# A nanobody against a Bacteroidales BNR/Asp-box repeat protein

The surface this nanobody covers is a patch of β-strands and adjoining loops on a BNR/Asp-box repeat protein from Bacteroidales. Leucines and other small or nonpolar side chains make up much of it, alongside a few aspartates.

Target sequence: MPQLVTCGSEFLRINAQKNSIEYSSNGGRTWHNRFCMSSVGTFRDLLVMGADLFAATSKGLYWSRNGGATWVTRYNNSAVGEFQTLATDGAVLLAGTSKGLFASRNQGMTWERRR

Starting nanobody: QVQLVESGGGLVQAGDSLRLSCAASGRVDSIPFMAWFRQAPGKEREFVAAISWNDGSTYYADSVRGRFTISKDNAKNTVNLRMNSLKSEDTAIYYCAATSFYHLSANGPDLFMEYWGQGTQVTVSS

Structure prediction before any mutation:
């Protein structure tokens, strides 16, 4: 199932076969590459939270402020497990990981287990 | 808090249609996302369909795409699942779920659900 998010005036998605971030400026009619470097690992999920874009990857949680054109490690401590899925209510960032459900109130910098 | 009550389950024959309903009550203004899950005997609970109250966007598991339709009734705070062309493998307990968190992905959608109904049994005989 393609994972598609709205970021500003663009749609973004993961192309799992290329392990790349693609964008569309025309409502998903055409798609272009934005990021295809393996330095962040394998992309698993994307989430927009305000001005921030987060990616769950095989190498941890990554963060972008420019629509996925560049990525910075936000969290890579194995204590929370492998990041798999992301969600938000606008204030709290949730992550489904190999070790369970975790929450961050500071945009992914620290995490605590949810029950 | 939010309470979810499912209805509409039953025993039907393969090829039949069935309509499930989920009524939400309580603080429903804080749940932008509602979904149906199902659990067959001996299997993990699996995602079926979801709908966003914000824009009406719908999402379906591949196994039900084209056969099931999720819809909402804003006036009644109700989400419906119309299930057409039912198969024996659709036999399961169907659960309504809701969350204040948005953005579902295929990797673990039930982990983000905050509220669950008690479930309604759907049995499809051949």
């Amino acid at each position: 199932m393609p994972q598609l998010v709205t970021c500003g005036s663009e749609f973004l998605r993961i192309n799992a076969q290329k392990n790349s971030i693609e964008y569309s400026s025309n409502g998903g009619r055409t798609w272009h590459n934005r990021f295809c470097m393996s330095s962040v690992g394998t992309f698993r999920d994307l989430l927009v939270m305000g001005a921030d874009l987060f990616a769950a990857t095989s190498k941890g949680l990554y963060w972008s402020r420019n629509g996925g054109a560049t990525w910075v490690t936000r969290y890579n401590n194995s204590a929370v497990g492998e990041f798999q899925t992301l969600a938000t209510d606008g204030a709290v960032l949730l992550a489904g990981t190999s070790k369970g459900l975790f929450a961050s109130r500071n945009q992914g910098m620290t995490w605590e287990r949810r029950r | 808090q939010v309470q979810l009550v499912e209805s509409g389950g039953g025993l039907v024959q393969a090829g039949d249609s069935l309509r499930l309903s989920c009524a939400a009550s309580g603080r429903v203004d804080s749940i932008p996302f509602m979904a149906w899950f199902r659990q067959a005997p001996g299997k993990e609970r699996e995602f079926v369909a979801a709908i966003s109250w914000n824009d009406g966007s719908t999402y379906y598991a591949d196994s039900v795409r084209g056969r099931f339709t999720i819809s909402k009734d804003n006036a009644k705070n109700t989400v419906n699942l119309r299930m057409n062309s039912l198969k024996s493998e659709d036999t399961a307990i169907y659960y309504c779920a809701a969350t204040s968190f948005y953005h579902l992905s295929a990797n673990g959608p039930d982990l983000f659900m905050e509220y669950w109904g008690q479930g309604t049994q759907v049995t499809v005989s051949s």

Every structure and binding outcome here comes from prediction, and nothing has been measured. Residues are numbered sequentially along each chain, not by an antibody scheme. Each mutant is built on and compared with the parent sequence, meaning the best design up to that point.

## CDR3 positions 101 and 103

The first mutant is Phe101→Ile, which replaces a ring resting against the target's Thr88, Asp89, Val92 and Leu94. It is predicted to be unfavorable for binding. The model no longer places the nanobody reliably, suggesting that a branched hydrophobic side chain cannot stand in for the broad ring.

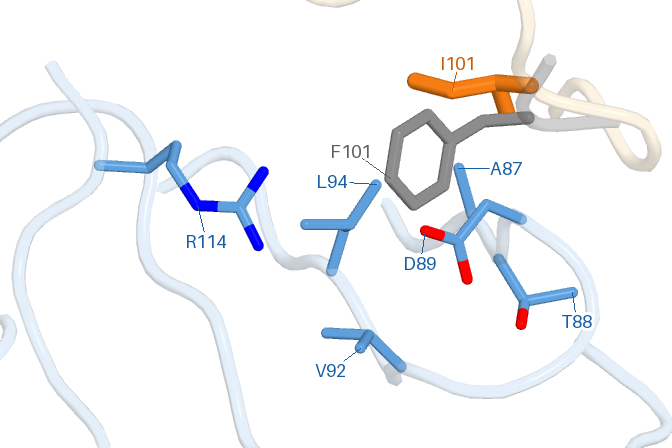
Phe101→Ile near target Thr88, Asp89, Val92 and Leu94, with the old side chain gray, the new one orange and target residues blue. Throughout, dashed lines are the polar contacts of just the one model drawn; some don't hold up in repeat predictions, and the text doesn't count them.

Binder His103 hydrogen-bonds to the target's Asp45 and Leu46 backbone and lies against Leu47. Introducing His103→Trp raises predicted affinity, and this mutant becomes the parent sequence. The tryptophan gives up those bonds and only grazes target Leu86 and Ala87. A larger nonpolar ring may suit the site, but the contacts alone do not explain the gain.

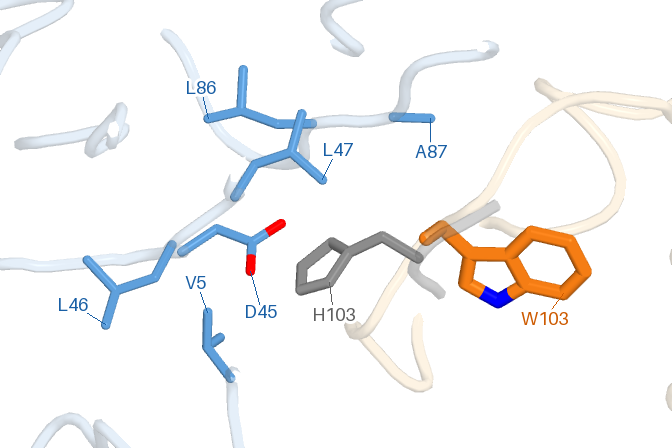
His103→Trp with target Asp45, Leu46, Leu47, Leu86 and Ala87.

## CDR1, CDR2 and the aromatic contacts of CDR3

Pro32→Ala changes a CDR1 residue with no consistent target contact. In the model, this mutant looks like a wash, and it is not kept. Alanine makes no lasting contact either, so the proline's rigidity seems dispensable.

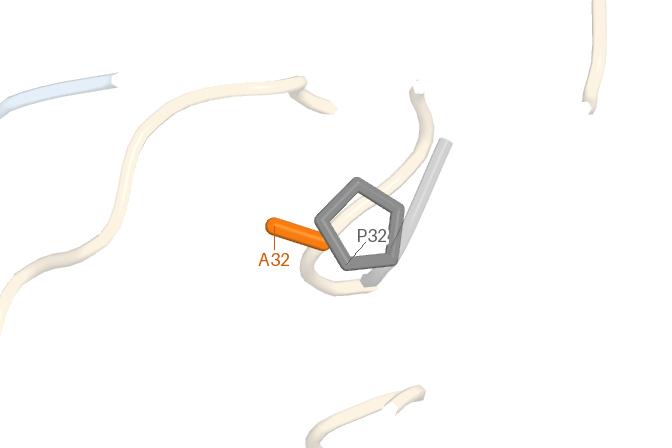
Pro32→Ala, with no target residue close enough to be drawn.

Phe101→Thr removes the ring that, in this parent sequence, covers target Ala87, Thr88, Asp89, Val92 and Leu94. It lowers predicted affinity sharply. No dependable binding pose emerges, probably because threonine is too small and polar to cover the patch.

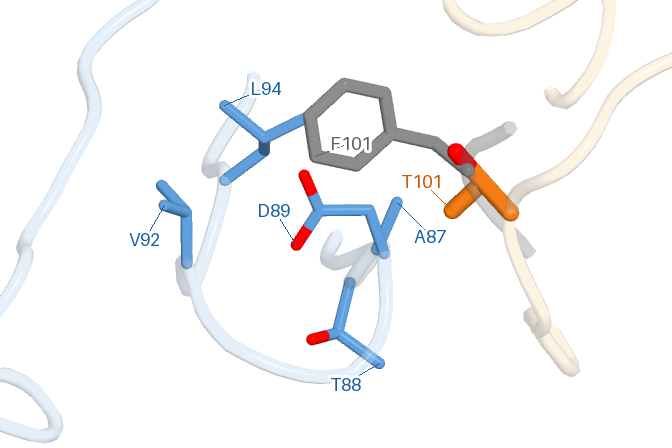
Phe101→Thr with target Ala87, Thr88, Asp89, Val92 and Leu94.

Tyr59→Phe removes the hydroxyl from a CDR2 residue that just brushes target Met1. The variant is predicted to bind neither better nor worse than the parent sequence, which stays. The light contact disappears, as does one between binder Leu111 and target Leu101, so neither appears essential.

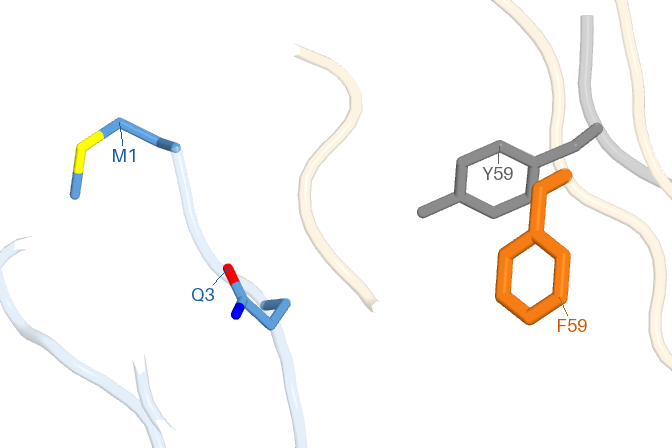
Tyr59→Phe with target Met1 and Gln3.

Phe101→Ser puts a serine where the ring meets the target from Ala87 to Leu94. It is predicted to be strongly unfavorable for binding. The pose again becomes uncertain. Together with isoleucine and threonine, this suggests a need for a large nonpolar face.

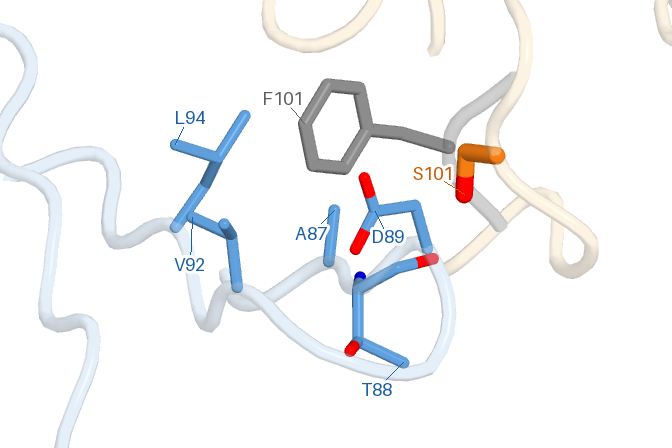
Phe101→Ser laid onto the earlier design's pose, with target Ala87, Thr88, Asp89, Val92 and Leu94.

Trp103→Tyr exchanges the ring lightly touching target Leu86 and Ala87 for another aromatic. Introducing it greatly lowers predicted affinity, and the model cannot settle on a pose. Such light contacts do not account for the drop. The indole's particular shape may help support the loop, since aromatic character alone is not enough.

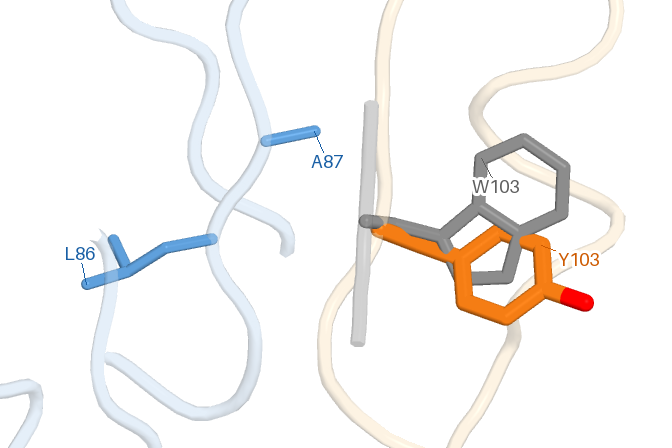
Trp103→Tyr with target Leu86 and Ala87.

## CDR3 at target Leu94, Gly96 and Leu101

Leu111→Phe enlarges a binder side chain that sits against target Gly96 and Leu101, while its backbone hydrogen-bonds to Arg115. This mutant looks like a large step backward in predicted binding. It has no reliable pose, perhaps because a rigid ring cannot fit so close to the target strand.

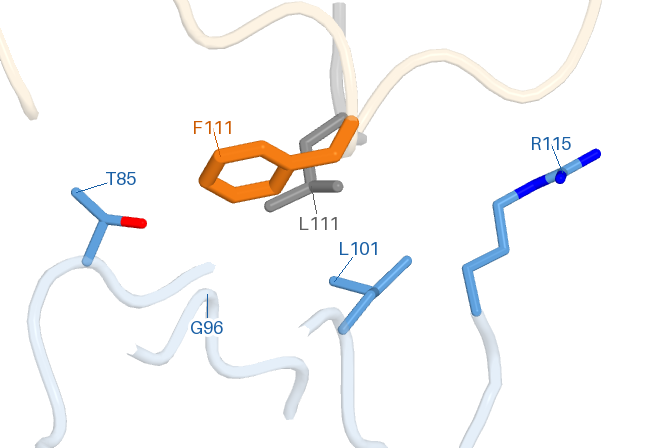
Leu111→Phe with target Thr85, Gly96, Leu101 and Arg115.

Phe112→Ser replaces the binder ring nestled among target Thr85, Leu86, Ala87, Leu94 and Leu101. Computed affinity falls steeply. The nanobody's placement becomes uncertain, as might be expected if serine leaves a central hydrophobic site unfilled.

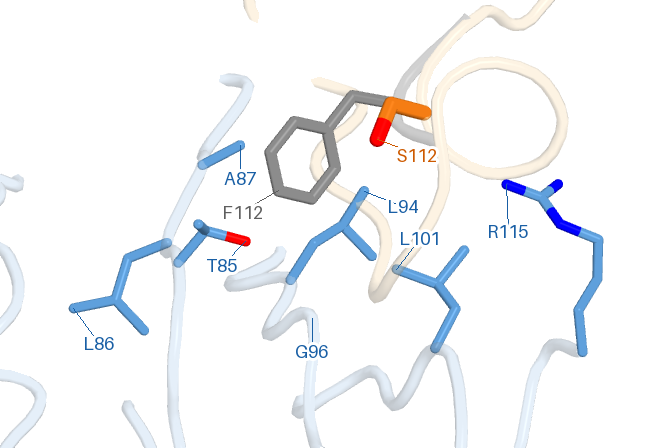
Phe112→Ser laid onto the earlier design's pose, with target Thr85, Ala87, Leu94 and Leu101 among the residues drawn.

## The CDR3 backbone and neighboring side chains

Binder Leu104 contacts target Val5 and hydrogen-bonds through its backbone to Gln3. The Leu104→Gly variant looks like a better binder in the predictions and becomes the parent sequence. Glycine keeps the Gln3 bond and adds a backbone-to-backbone bond with target Leu86, while the backbone of binder Ser105 gains one to Asp45. Removing the side chain probably lets the loop bend and settle closer to the strands.

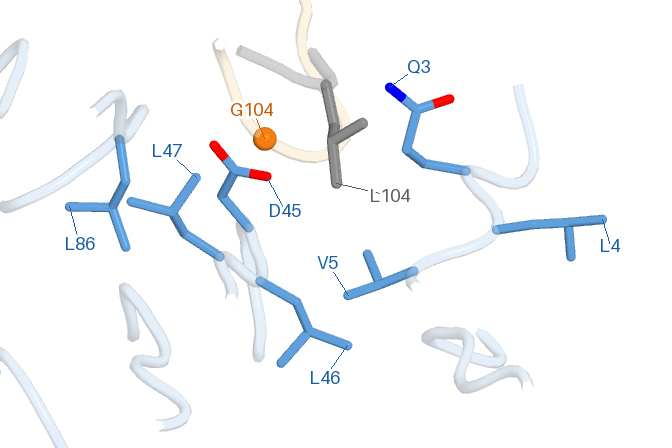
Leu104→Gly with target Gln3, Val5, Asp45 and Leu86 among the residues drawn.

The next mutant combines Phe101→Leu and Phe112→Met, replacing the rings that lie on either side of target Ala87 and Leu94. The pair is predicted to be highly unfavorable for binding. Binder Leu101 retains only Asp89 and Leu94, while Met112 keeps most of the old contacts but trades Leu94 for Ala95. Flexible aliphatic chains probably fill these sites less well, though the loss cannot be assigned to either substitution alone.

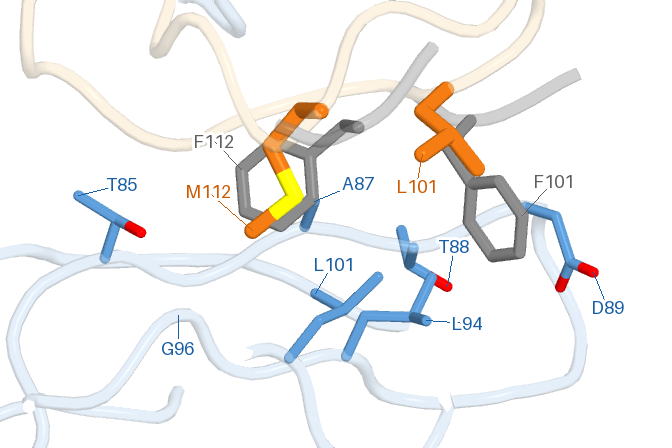
Phe101→Leu and Phe112→Met with target Thr85, Ala87, Asp89, Leu94 and Leu101 among the residues drawn.

Gly104→Leu comes paired with Pro109→Leu. The glycine's backbone bonds to target Gln3 and Leu86, and the proline has no regular contact. Introducing both lowers predicted affinity considerably and leaves the pose unresolved. Restoring leucine may undo the close backbone approach, but earlier designs held a pose with Leu104, so losing the proline's constraint may also matter.

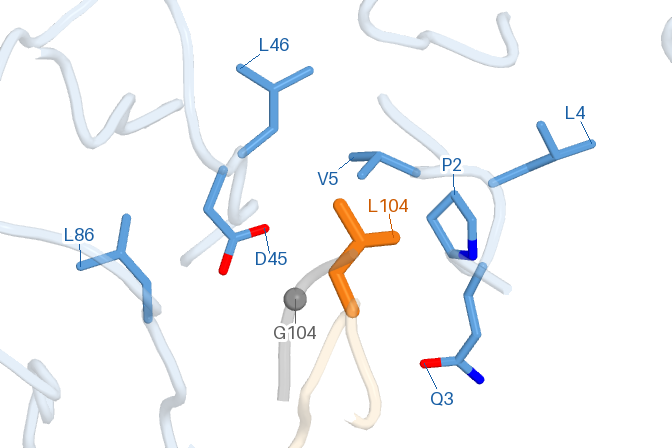
Gly104→Leu with target Gln3, Val5, Asp45 and Leu86 among the residues drawn.

Trp103→Ile and Glu114→Asn alter binder residues with only glancing contacts, the first with target Leu47, Leu86 and Ala87 and the second with target Arg114. This mutant looks like a major setback in the model. Isoleucine keeps the same light contacts, Asn114 makes no steady one, and binder Phe101 loses Val92. The missing indole, the missing negative charge or both could be responsible.

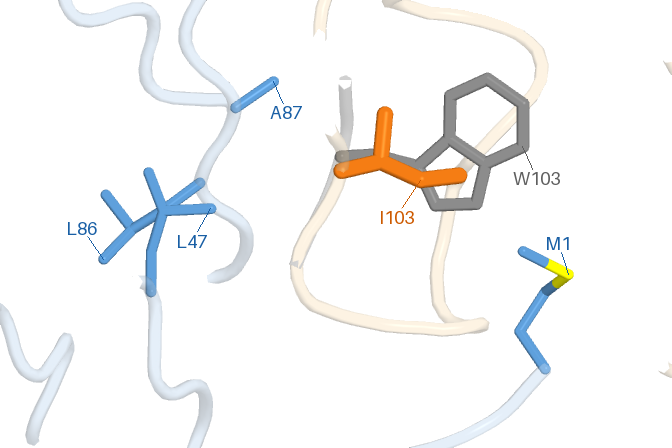
Trp103→Ile with target Met1, Leu47, Leu86 and Ala87.

## CDR3 at the margins of the patch

Tyr102→Trp changes a binder residue whose backbone hydrogen-bonds to that of target Thr88. It leaves predicted affinity about the same and is not carried forward. Tryptophan keeps the bond and adds contact with target Gln3, Thr88, Asp89 and Gly90. The backbone bond may be what counts here, with extra coverage of this polar margin adding little.

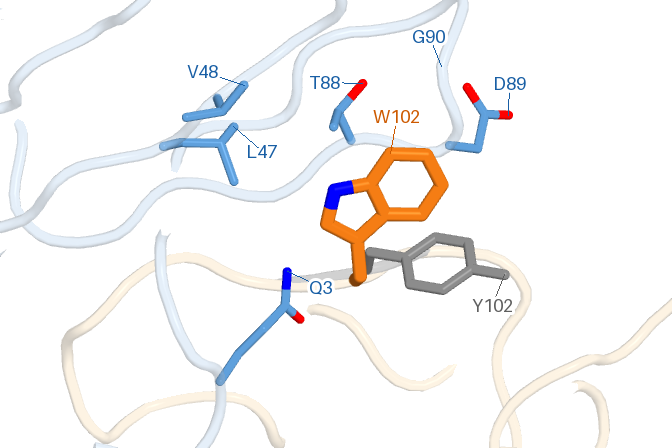
Tyr102→Trp with target Gln3, Thr88, Asp89 and Gly90 among the residues drawn.

Gly108→Arg and Glu114→Asp come together. Binder Gly108 has no stable contact, and binder Glu114 only skims target Arg114. The variant is predicted to bind better than the parent sequence, and both substitutions are kept. Asp114 forms a salt bridge with target Arg114, and Arg108 brushes Thr85. Elsewhere, binder Tyr59 meets Pro2, binder Phe101 gains contact with Arg114 and a backbone bond with Met1, and binder Leu111 loses target Leu101. The shorter acid may position its charge better, but neither substitution is tested alone.

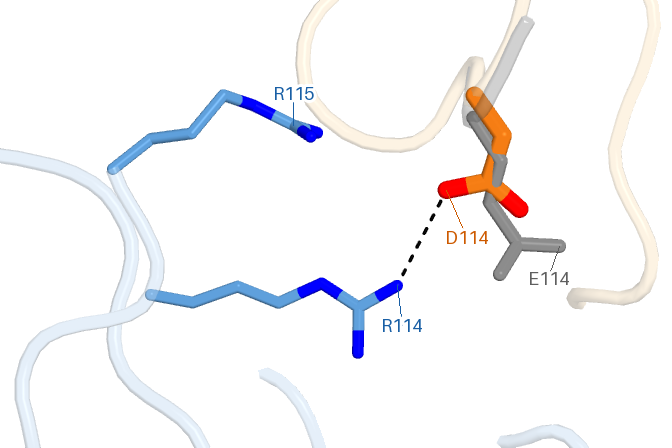
Glu114→Asp with target Arg114 and Arg115.

## The whole interface

The best design carries His103→Trp, Leu104→Gly, Gly108→Arg and Glu114→Asp. It is predicted to bind far better than the starting nanobody, with a confidently modelled interface.

Final nanobody: QVQLVESGGGLVQAGDSLRLSCAASGRVDSIPFMAWFRQAPGKEREFVAAISWNDGSTYYADSVRGRFTISKDNAKNTVNLRMNSLKSEDTAIYYCAATSFYWGSANRPDLFMDYWGQGTQVTVSS

In this complex, the target's N-terminus is closely held. Binder Trp103 lies against Met1 and Pro2 and makes backbone bonds with Met1 and Gln3, while binder Phe33, Ala50 and Tyr102 also contact Met1.

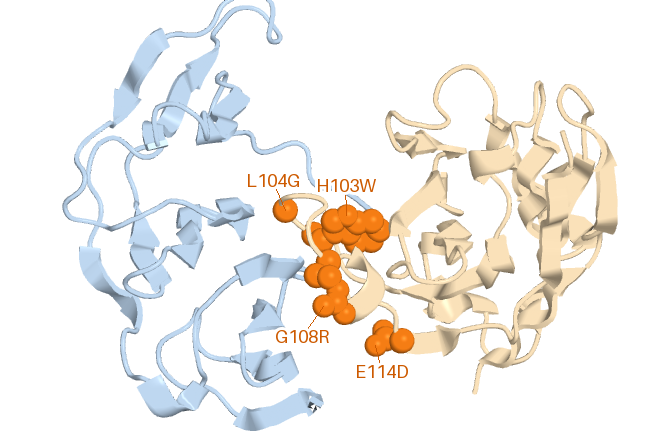
The final complex, with the target pale blue, the binder pale orange and side chains that differ from the start as orange spheres.

## What the target wants from a binder

The predictions favor phenylalanines at binder positions 101 and 112, covering the patch around target Ala87 and Leu94. They prefer tryptophan at 103, glycine at 104 and leucine over phenylalanine at 111. Backbone hydrogen bonds from positions 101 to 105 tie CDR3 to the target's N-terminus, Asp45, Leu86 and Thr88. Aspartate at 114, facing target Arg114, is favored in combination with Arg108.

The substitutions tried at 32, 59 and 102 make little computed difference. The predictions argue against small polar or aliphatic replacements for the two phenylalanines, tyrosine at 103, a ring at 111, and leucines placed together at 104 and 109.